# Side-chain swaps in a nanobody against a bacterial VOC domain-containing protein

Target, a bacterial VOC domain-containing protein: MTAKHAGQLLWTDLTVKNAEEVRAFYEAVIGWISQPVEMETRTDYMMVAAGERPTAPEGMDKIAAGICNAVAEIADLPPQWLNYWGVDDLDASRAACEAHGGRLLTGIKTHGNSRYCAIADPAGAVCGLFEQND

Starting nanobody (both chains numbered sequentially): QVQLQESGGGLVQAGGSLRLSCAASGTISSDSIMGWYRQAPGKQREWVAGISSGGTAYYADFVKGRFTISRDNAKNTVFLQMNSLKPEDTAVYYCNRFGYRFGQTDGPWGKGTQVTVSS

Computed backbone of the complex, before any changes:
Amino acid sequence: MTAKHAGQLLWTDLTVKNAEEVRAFYEAVIGWISQPVEMETRTDYMMVAAGERPTAPEGMDKIAAGICNAVAEIADLPPQWLNYWGVDDLDASRAACEAHGGRLLTGIKTHGNSRYCAIADPAGAVCGLFEQND
Amino acid sequence: QVQLQESGGGLVQAGGSLRLSCAASGTISSDSIMGWYRQAPGKQREWVAGISSGGTAYYADFVKGRFTISRDNAKNTVFLQMNSLKPEDTAVYYCNRFGYRFGQTDGPWGKGTQVTVSS
């Protein structure tokens, strides 16, 4: 097991009920282009700068952000951009969050073999934590 | 814990065809893109094709028009139909999950399946 992602910004996304409309909003405001990701029950969007077109995981550093339809994992939070930061041990980070004046905003969620959650810092700013597990 | 097993490789003459299979044991998240990758000796592993759970297919530029990715959700299996094979397609082919959220392949790589294209 490596710590290659610990401390790094891994992902930024926005989860909203009206992702198609919001995707169009950010295309107009920022100049992003979108690539739809069609799921069995919803469509999410990968947003990229004009002139970039990610086609593979190796090109995923070109994705500026995700715009996702509301899903049960984080649907209870208000709409907001979340930055997800890598951590080595999600349980340890959650304990440290509470010990240092933060709040746990969600339980532990799964993504494949990996785990994540949302927290608030002592100033009330919200971010995500992501523990990559192979 | 999902385990992925590649099969269908072999030796084929240039211009020939092969069909690769990727069987999954376990639940594949509906949020995952399943992908095919390849690695030739001395080269970096490169992405070949991907398919979302809803069936949207993505291809690297070098394989456009020659390969077709598909999936059978009932069998938990992803396929790569490879036509018009060229010697430069010679590589070990791997499948893996790619959670588009978080931008990362999930889990360890399998043993892969060898594709060898003779001139």

None of these binders was made or tested, and all structures and binding effects are predictions.

## 1. Position 31 in CDR1

Provided the swap of aspartate 31 to glutamate was present, the binder's predicted hold on the target stayed about the same. The longer side chain kept the salt bridge to target Arg42 and hydrogen-bonded to target His111, but approached the like-charged target Glu73. These effects may have cancelled, and the starting design remained the incumbent.

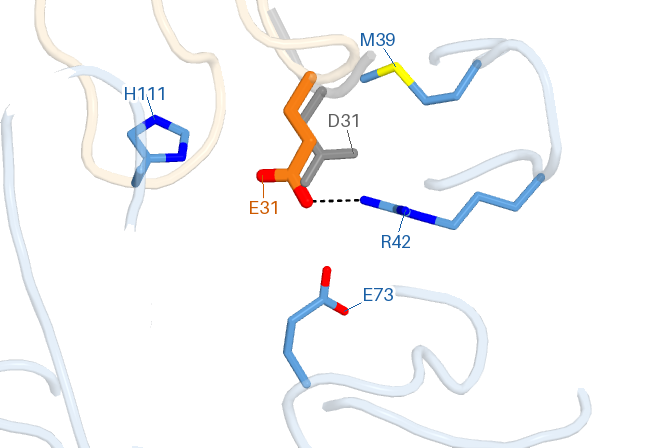
Aspartate 31 to glutamate near target Arg42, Glu73 and His111, with the old side chain gray, the new one orange and target residues blue. In every panel, a dashed line is a polar contact in that particular model; a bond that most other predictions lack is treated as absent in the text.

## 2. Position 98 in CDR3

With phenylalanine 98 changed to tyrosine, the modelled binder gripped the target about as well as before. Both rings lay against target Pro57 and Met60, and the added hydroxyl found no partner. The swap was not retained.

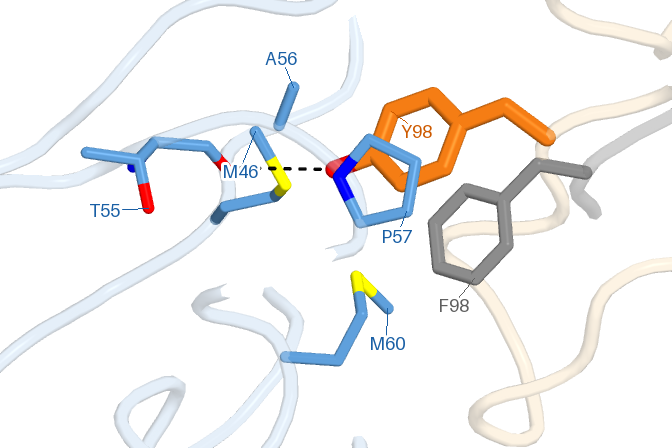
Phenylalanine 98 to tyrosine, with target Pro57 and Met60.

## 3. Positions 56 and 102

Applied to the incumbent, threonine 56 to asparagine (CDR2) and phenylalanine 102 to asparagine (CDR3) disfavored predicted binding. The candidate could not be placed reliably and was dropped. Thr56 had hydrogen-bonded to target Glu38, while Phe102 had nestled among target Trp11, Tyr84, His111, Tyr116 and Phe130. A small amide probably suited that aromatic pocket poorly, although neither swap was isolated.

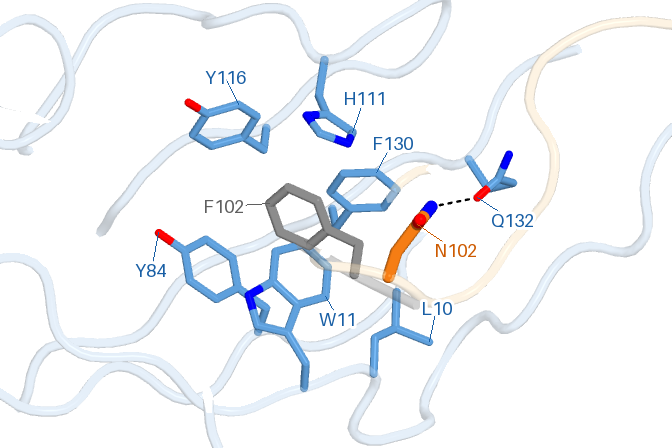
Phenylalanine 102 to asparagine, with target Trp11, Tyr84, Tyr116 and Phe130.

## 4. Position 107 in CDR3

After the swap of glycine 107 to proline, the binder was predicted to bind more loosely. Gly107 had only grazed target Asn113 and Asp134, and the candidate had no dependable pose. Proline may have prevented a backbone shape that the loop needed, and glycine was kept.

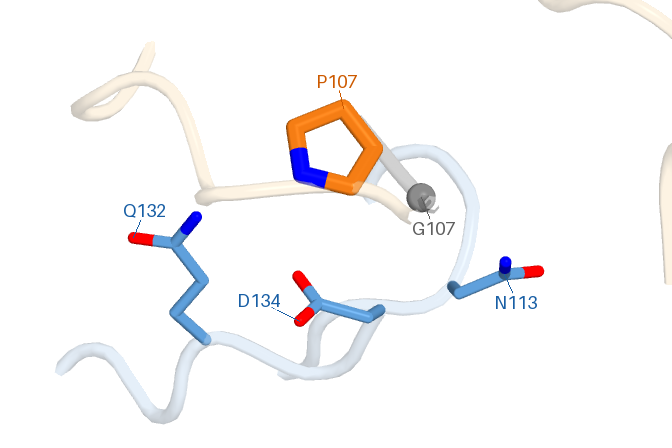
Glycine 107 to proline, overlaid on the earlier pose near target Asn113 and Asp134.

## 5. Positions 31, 98 and 99

Following aspartate 31 to glutamate (CDR1), phenylalanine 98 to tyrosine and glycine 99 to tyrosine (both CDR3), the target was predicted to be bound better than by the incumbent. Gly99 had scarcely reached target His111, whereas Tyr99 rested against it and Gly112. Glu31 contacted target Met39, Arg42 and His111, and Tyr98 stayed on target Pro57 and Met60.

The first two swaps had been neutral singly, which pointed to Tyr99, though a joint effect remained possible. All three were carried forward.

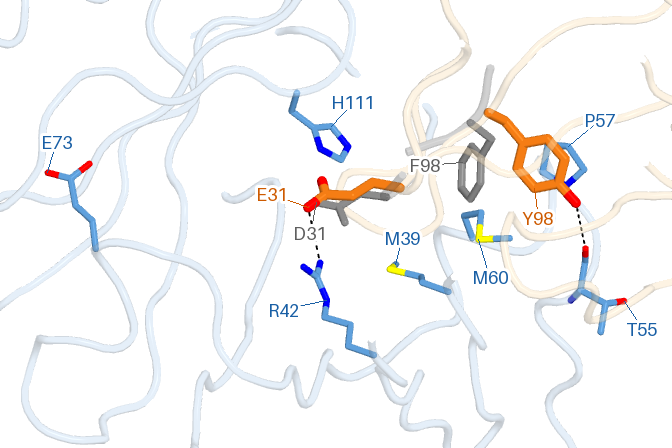
Aspartate 31 to glutamate and phenylalanine 98 to tyrosine, with target Arg42, Pro57, Met60 and His111.

## 6. Positions 53, 54 and 102

Under serine 53 to glycine, glycine 54 to serine (both CDR2) and phenylalanine 102 to glutamine (CDR3), computed binding was far worse. No reliable pose emerged, and the candidate was discarded. Ser53 and Gly54 had hydrogen-bonded to the backbone of target Glu40 and Glu38, respectively. Disturbing that pairing, removing the ring from the aromatic pocket, or both could have been responsible.

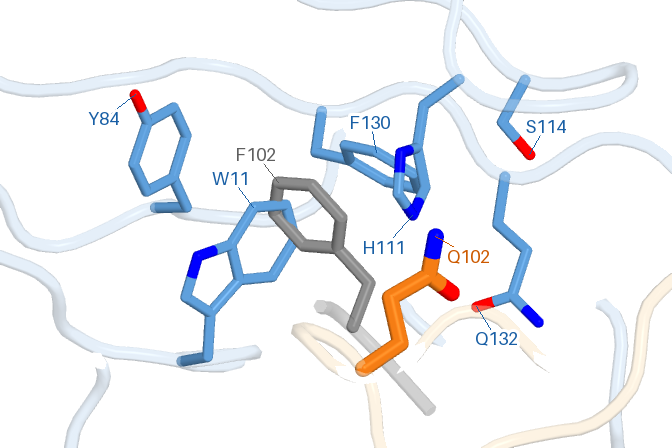
Phenylalanine 102 to glutamine, with target Trp11, Tyr84, His111 and Phe130.

## 7. Position 100 in CDR3

Provided tyrosine 100 was changed to tryptophan, the binder's hold was predicted to tighten. Tryptophan kept the packing against target Trp11, Val37, Asp44 and Met46 and added Tyr45 and Gly66, while giving up Met39 and a hydrogen bond to Asp44. The larger ring apparently filled this mostly hydrophobic site well enough to outweigh those losses. This candidate became the incumbent.

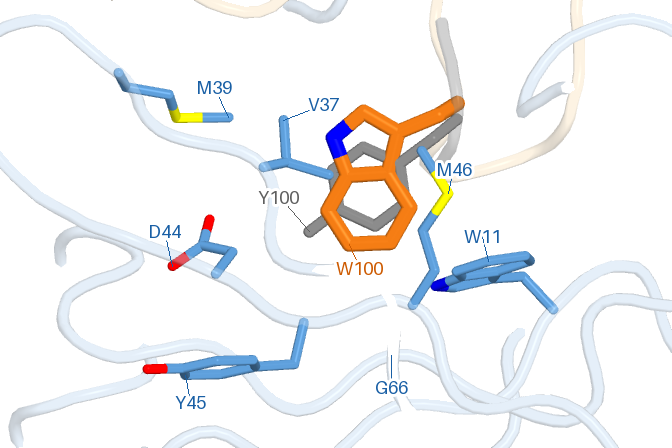
Tyrosine 100 to tryptophan, with target Trp11, Val37, Asp44, Tyr45, Met46 and Gly66.

## 8. Position 50 in CDR2

With glycine 50 changed to histidine, the modelled binder gripped the target worse. Neither residue touched the target consistently, but binder Trp47, Thr56 and Phe102 lost contacts with target Thr55, Glu38 and Tyr116, respectively. The added bulk may have displaced its neighbours, and the swap was rejected.

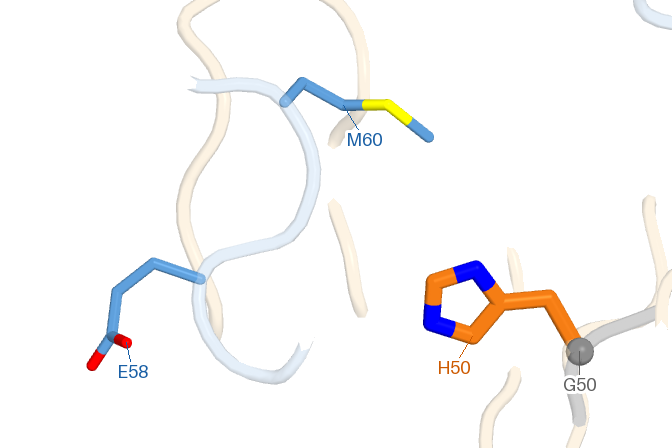
Glycine 50 to histidine, with target Glu58 and Met60.

## 9. Position 35 in CDR1

Applied to the incumbent, glycine 35 to serine was roughly neutral for predicted binding. Neither residue made lasting contact with the target. Binder Phe102 and Gln104 lost packing against target Tyr116 and Phe130, respectively, at no evident cost. The incumbent stood.

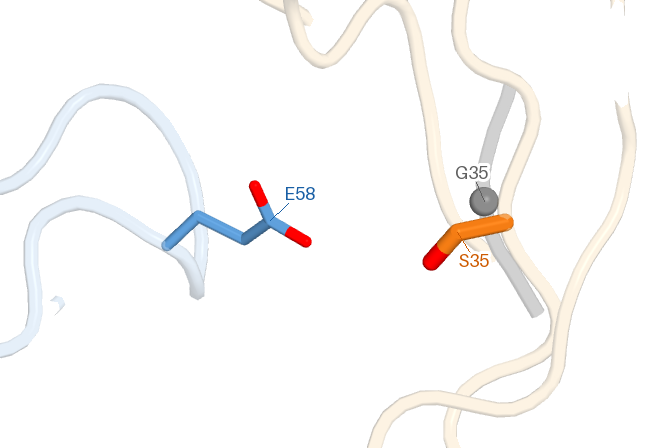
Glycine 35 to serine, with target Glu58.

## 10. Positions 33 and 102

After isoleucine 33 to proline (CDR1) and phenylalanine 102 to asparagine (CDR3), the binder was expected to bind far more loosely. Its placement was uncertain, and it was dropped. Ile33 had only brushed target Val37 and Met46, but proline could have distorted CDR1. The aromatic pocket again lost its ring, and the two effects could not be separated.

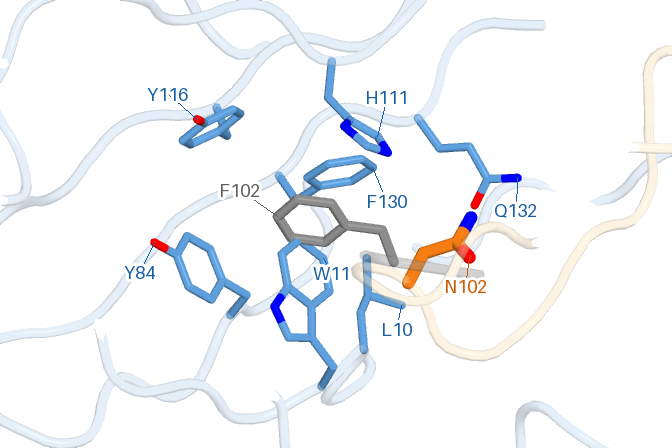
Phenylalanine 102 to asparagine, with target Trp11, Tyr84, His111, Tyr116 and Phe130.

## 11. Positions 31 and 56

Following glutamate 31 to glutamine (CDR1) and threonine 56 to aspartate (CDR2), the target was predicted to be bound far worse than by the incumbent. Neutral Gln31 lost the salt bridge to target Arg42, and Asp56 lost threonine's hydrogen bond to the target Glu38 backbone. The pose shifted, breaking the bonds from binder Ser52, Gly54 and Tyr58 to the target backbone at Glu38 and Pro36. Both the missing charge pair and repulsion from Glu38 were plausible causes. Neither swap was kept.

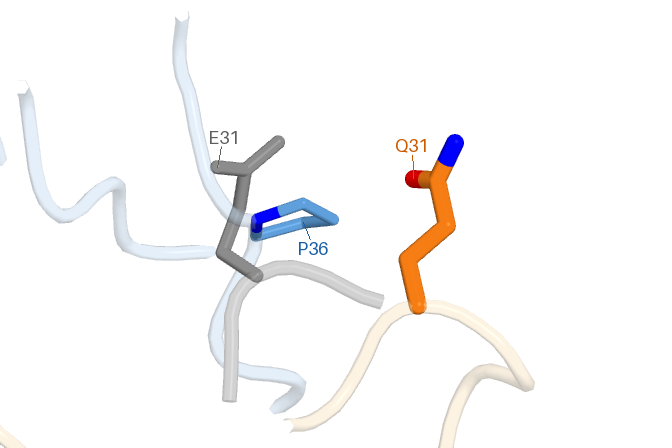
Glutamate 31 to glutamine near target Pro36, with the old binder overlaid on the new pose.

## 12. Position 58 in CDR2

Under the swap of tyrosine 58 to phenylalanine, computed binding was better. Removing the hydroxyl ended a hydrogen bond to the target Pro36 backbone, but the ring stayed against target Gln35 and also met Thr55. Packing seemed to matter more here than the bond, which may not have repaid the cost of shedding water. The swap was carried forward.

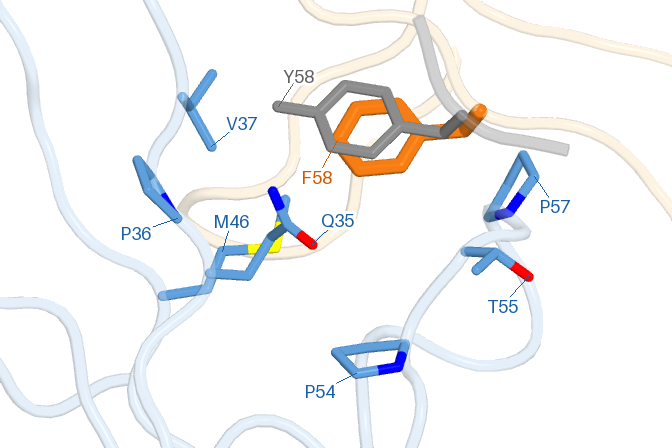
Tyrosine 58 to phenylalanine, with target Gln35, Pro36 and Thr55.

## 13. Positions 55, 56 and 58 in CDR2

Provided glycine 55 to tyrosine, threonine 56 to leucine and phenylalanine 58 to glutamine were all present, the predicted hold loosened. Tyr55, like glycine, hardly touched target Glu38. Leu56 leaned on Glu38 without threonine's hydrogen bond, and Gln58 kept target Thr55 but lost Gln35. Any of the swaps could have contributed, and the incumbent was unchanged.

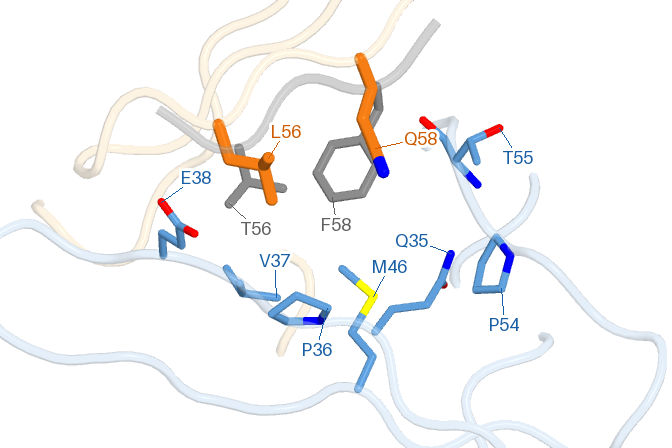
Threonine 56 to leucine and phenylalanine 58 to glutamine, with target Gln35, Glu38 and Thr55.

## 14. Positions 29 and 97

With serine 29 to aspartate (CDR1) and arginine 97 to aspartate (CDR3), the modelled binder gripped the target better. Asp29 only grazed target Gly112, which serine had not steadily reached, and neither residue at 97 engaged the target. Binder Tyr98 regained packing against target Met60, but the contacts did little to explain the gain. Both swaps entered the incumbent.

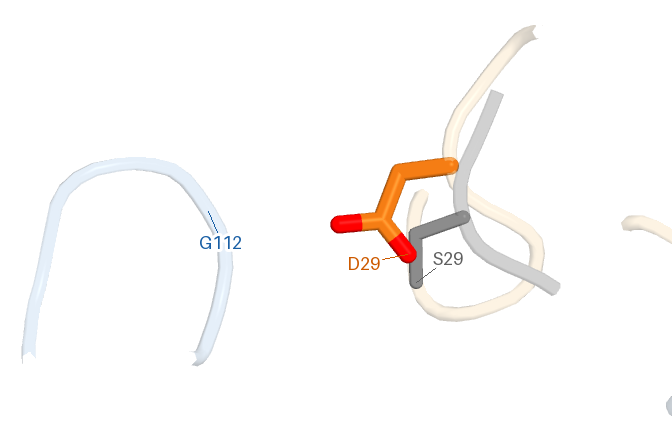
Serine 29 to aspartate, with target Gly112.

## 15. Positions 30 and 102

Applied to the incumbent, serine 30 to tryptophan (CDR1) and phenylalanine 102 to leucine (CDR3) strongly disfavored predicted binding. Trp30, like serine, stayed at the fringe near target Met39. Leu102 reached target Leu10 and kept Trp11 and Phe130, but lost Tyr84, His111 and Tyr116. This suggested that the pocket needed a ring as well as hydrophobicity, although Trp30 may have shared the blame. The candidate was rejected.

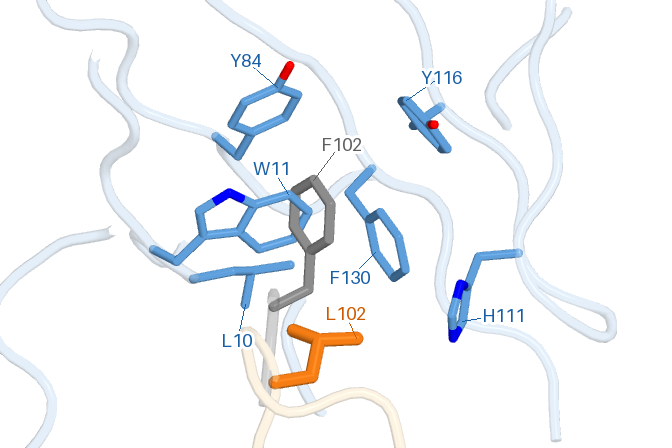
Phenylalanine 102 to leucine, with target Trp11, Tyr84, His111, Tyr116 and Phe130.

## 16. Position 29 in CDR1

After the swap of aspartate 29 to phenylalanine, the binder was predicted to bind far more loosely. The light contact with target Gly112 disappeared, as did hydrogen bonds from binder Arg101 to target His111 and from binder Gln104 to target Ser114. A bulky hydrophobic group here may have unsettled CDR3 indirectly. Aspartate was retained.

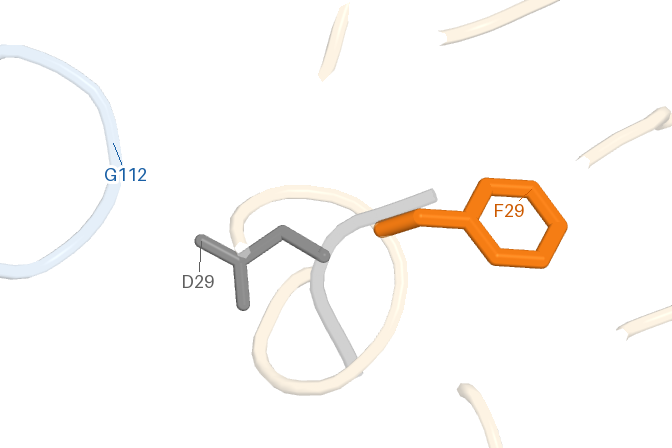
Aspartate 29 to phenylalanine, with target Gly112.

## Final design and target preferences

Candidate 14 was the best overall, with a confidently modelled interface and far better predicted binding than the start. It carried Asp29, Glu31, Phe58, Asp97, Tyr98, Tyr99 and Trp100.

Final sequence: QVQLQESGGGLVQAGGSLRLSCAASGTIDSESIMGWYRQAPGKQREWVAGISSGGTAFYADFVKGRFTISRDNAKNTVFLQMNSLKPEDTAVYYCNDYYWRFGQTDGPWGKGTQVTVSS

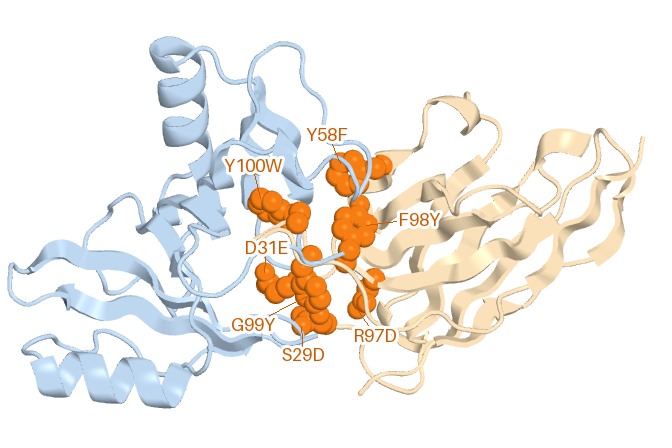
The final complex, with the target pale blue, the binder pale orange and side chains that differ from the start as orange spheres.

The predictions favored an aromatic CDR3: tryptophan at 100 against target Trp11, Val37 and Met46, phenylalanine at 102 in the aromatic pocket, tyrosine at 99 on target His111, and phenylalanine or tyrosine at 98 on target Pro57 and Met60. Binder Arg101, never varied, paired with target Asp13.

Elsewhere, they favored an acidic residue at 31 facing target Arg42, phenylalanine at 58 against target Gln35, and the original Ser52, Ser53, Gly54 and Thr56 along the target backbone at Glu38 and Glu40. Aspartates at 29 and 97 were favored as a pair.

The predictions argued against histidine at 50, proline at 107 and phenylalanine at 29. Every candidate that replaced Thr56 or Phe102 also fared worse, though always with other swaps present.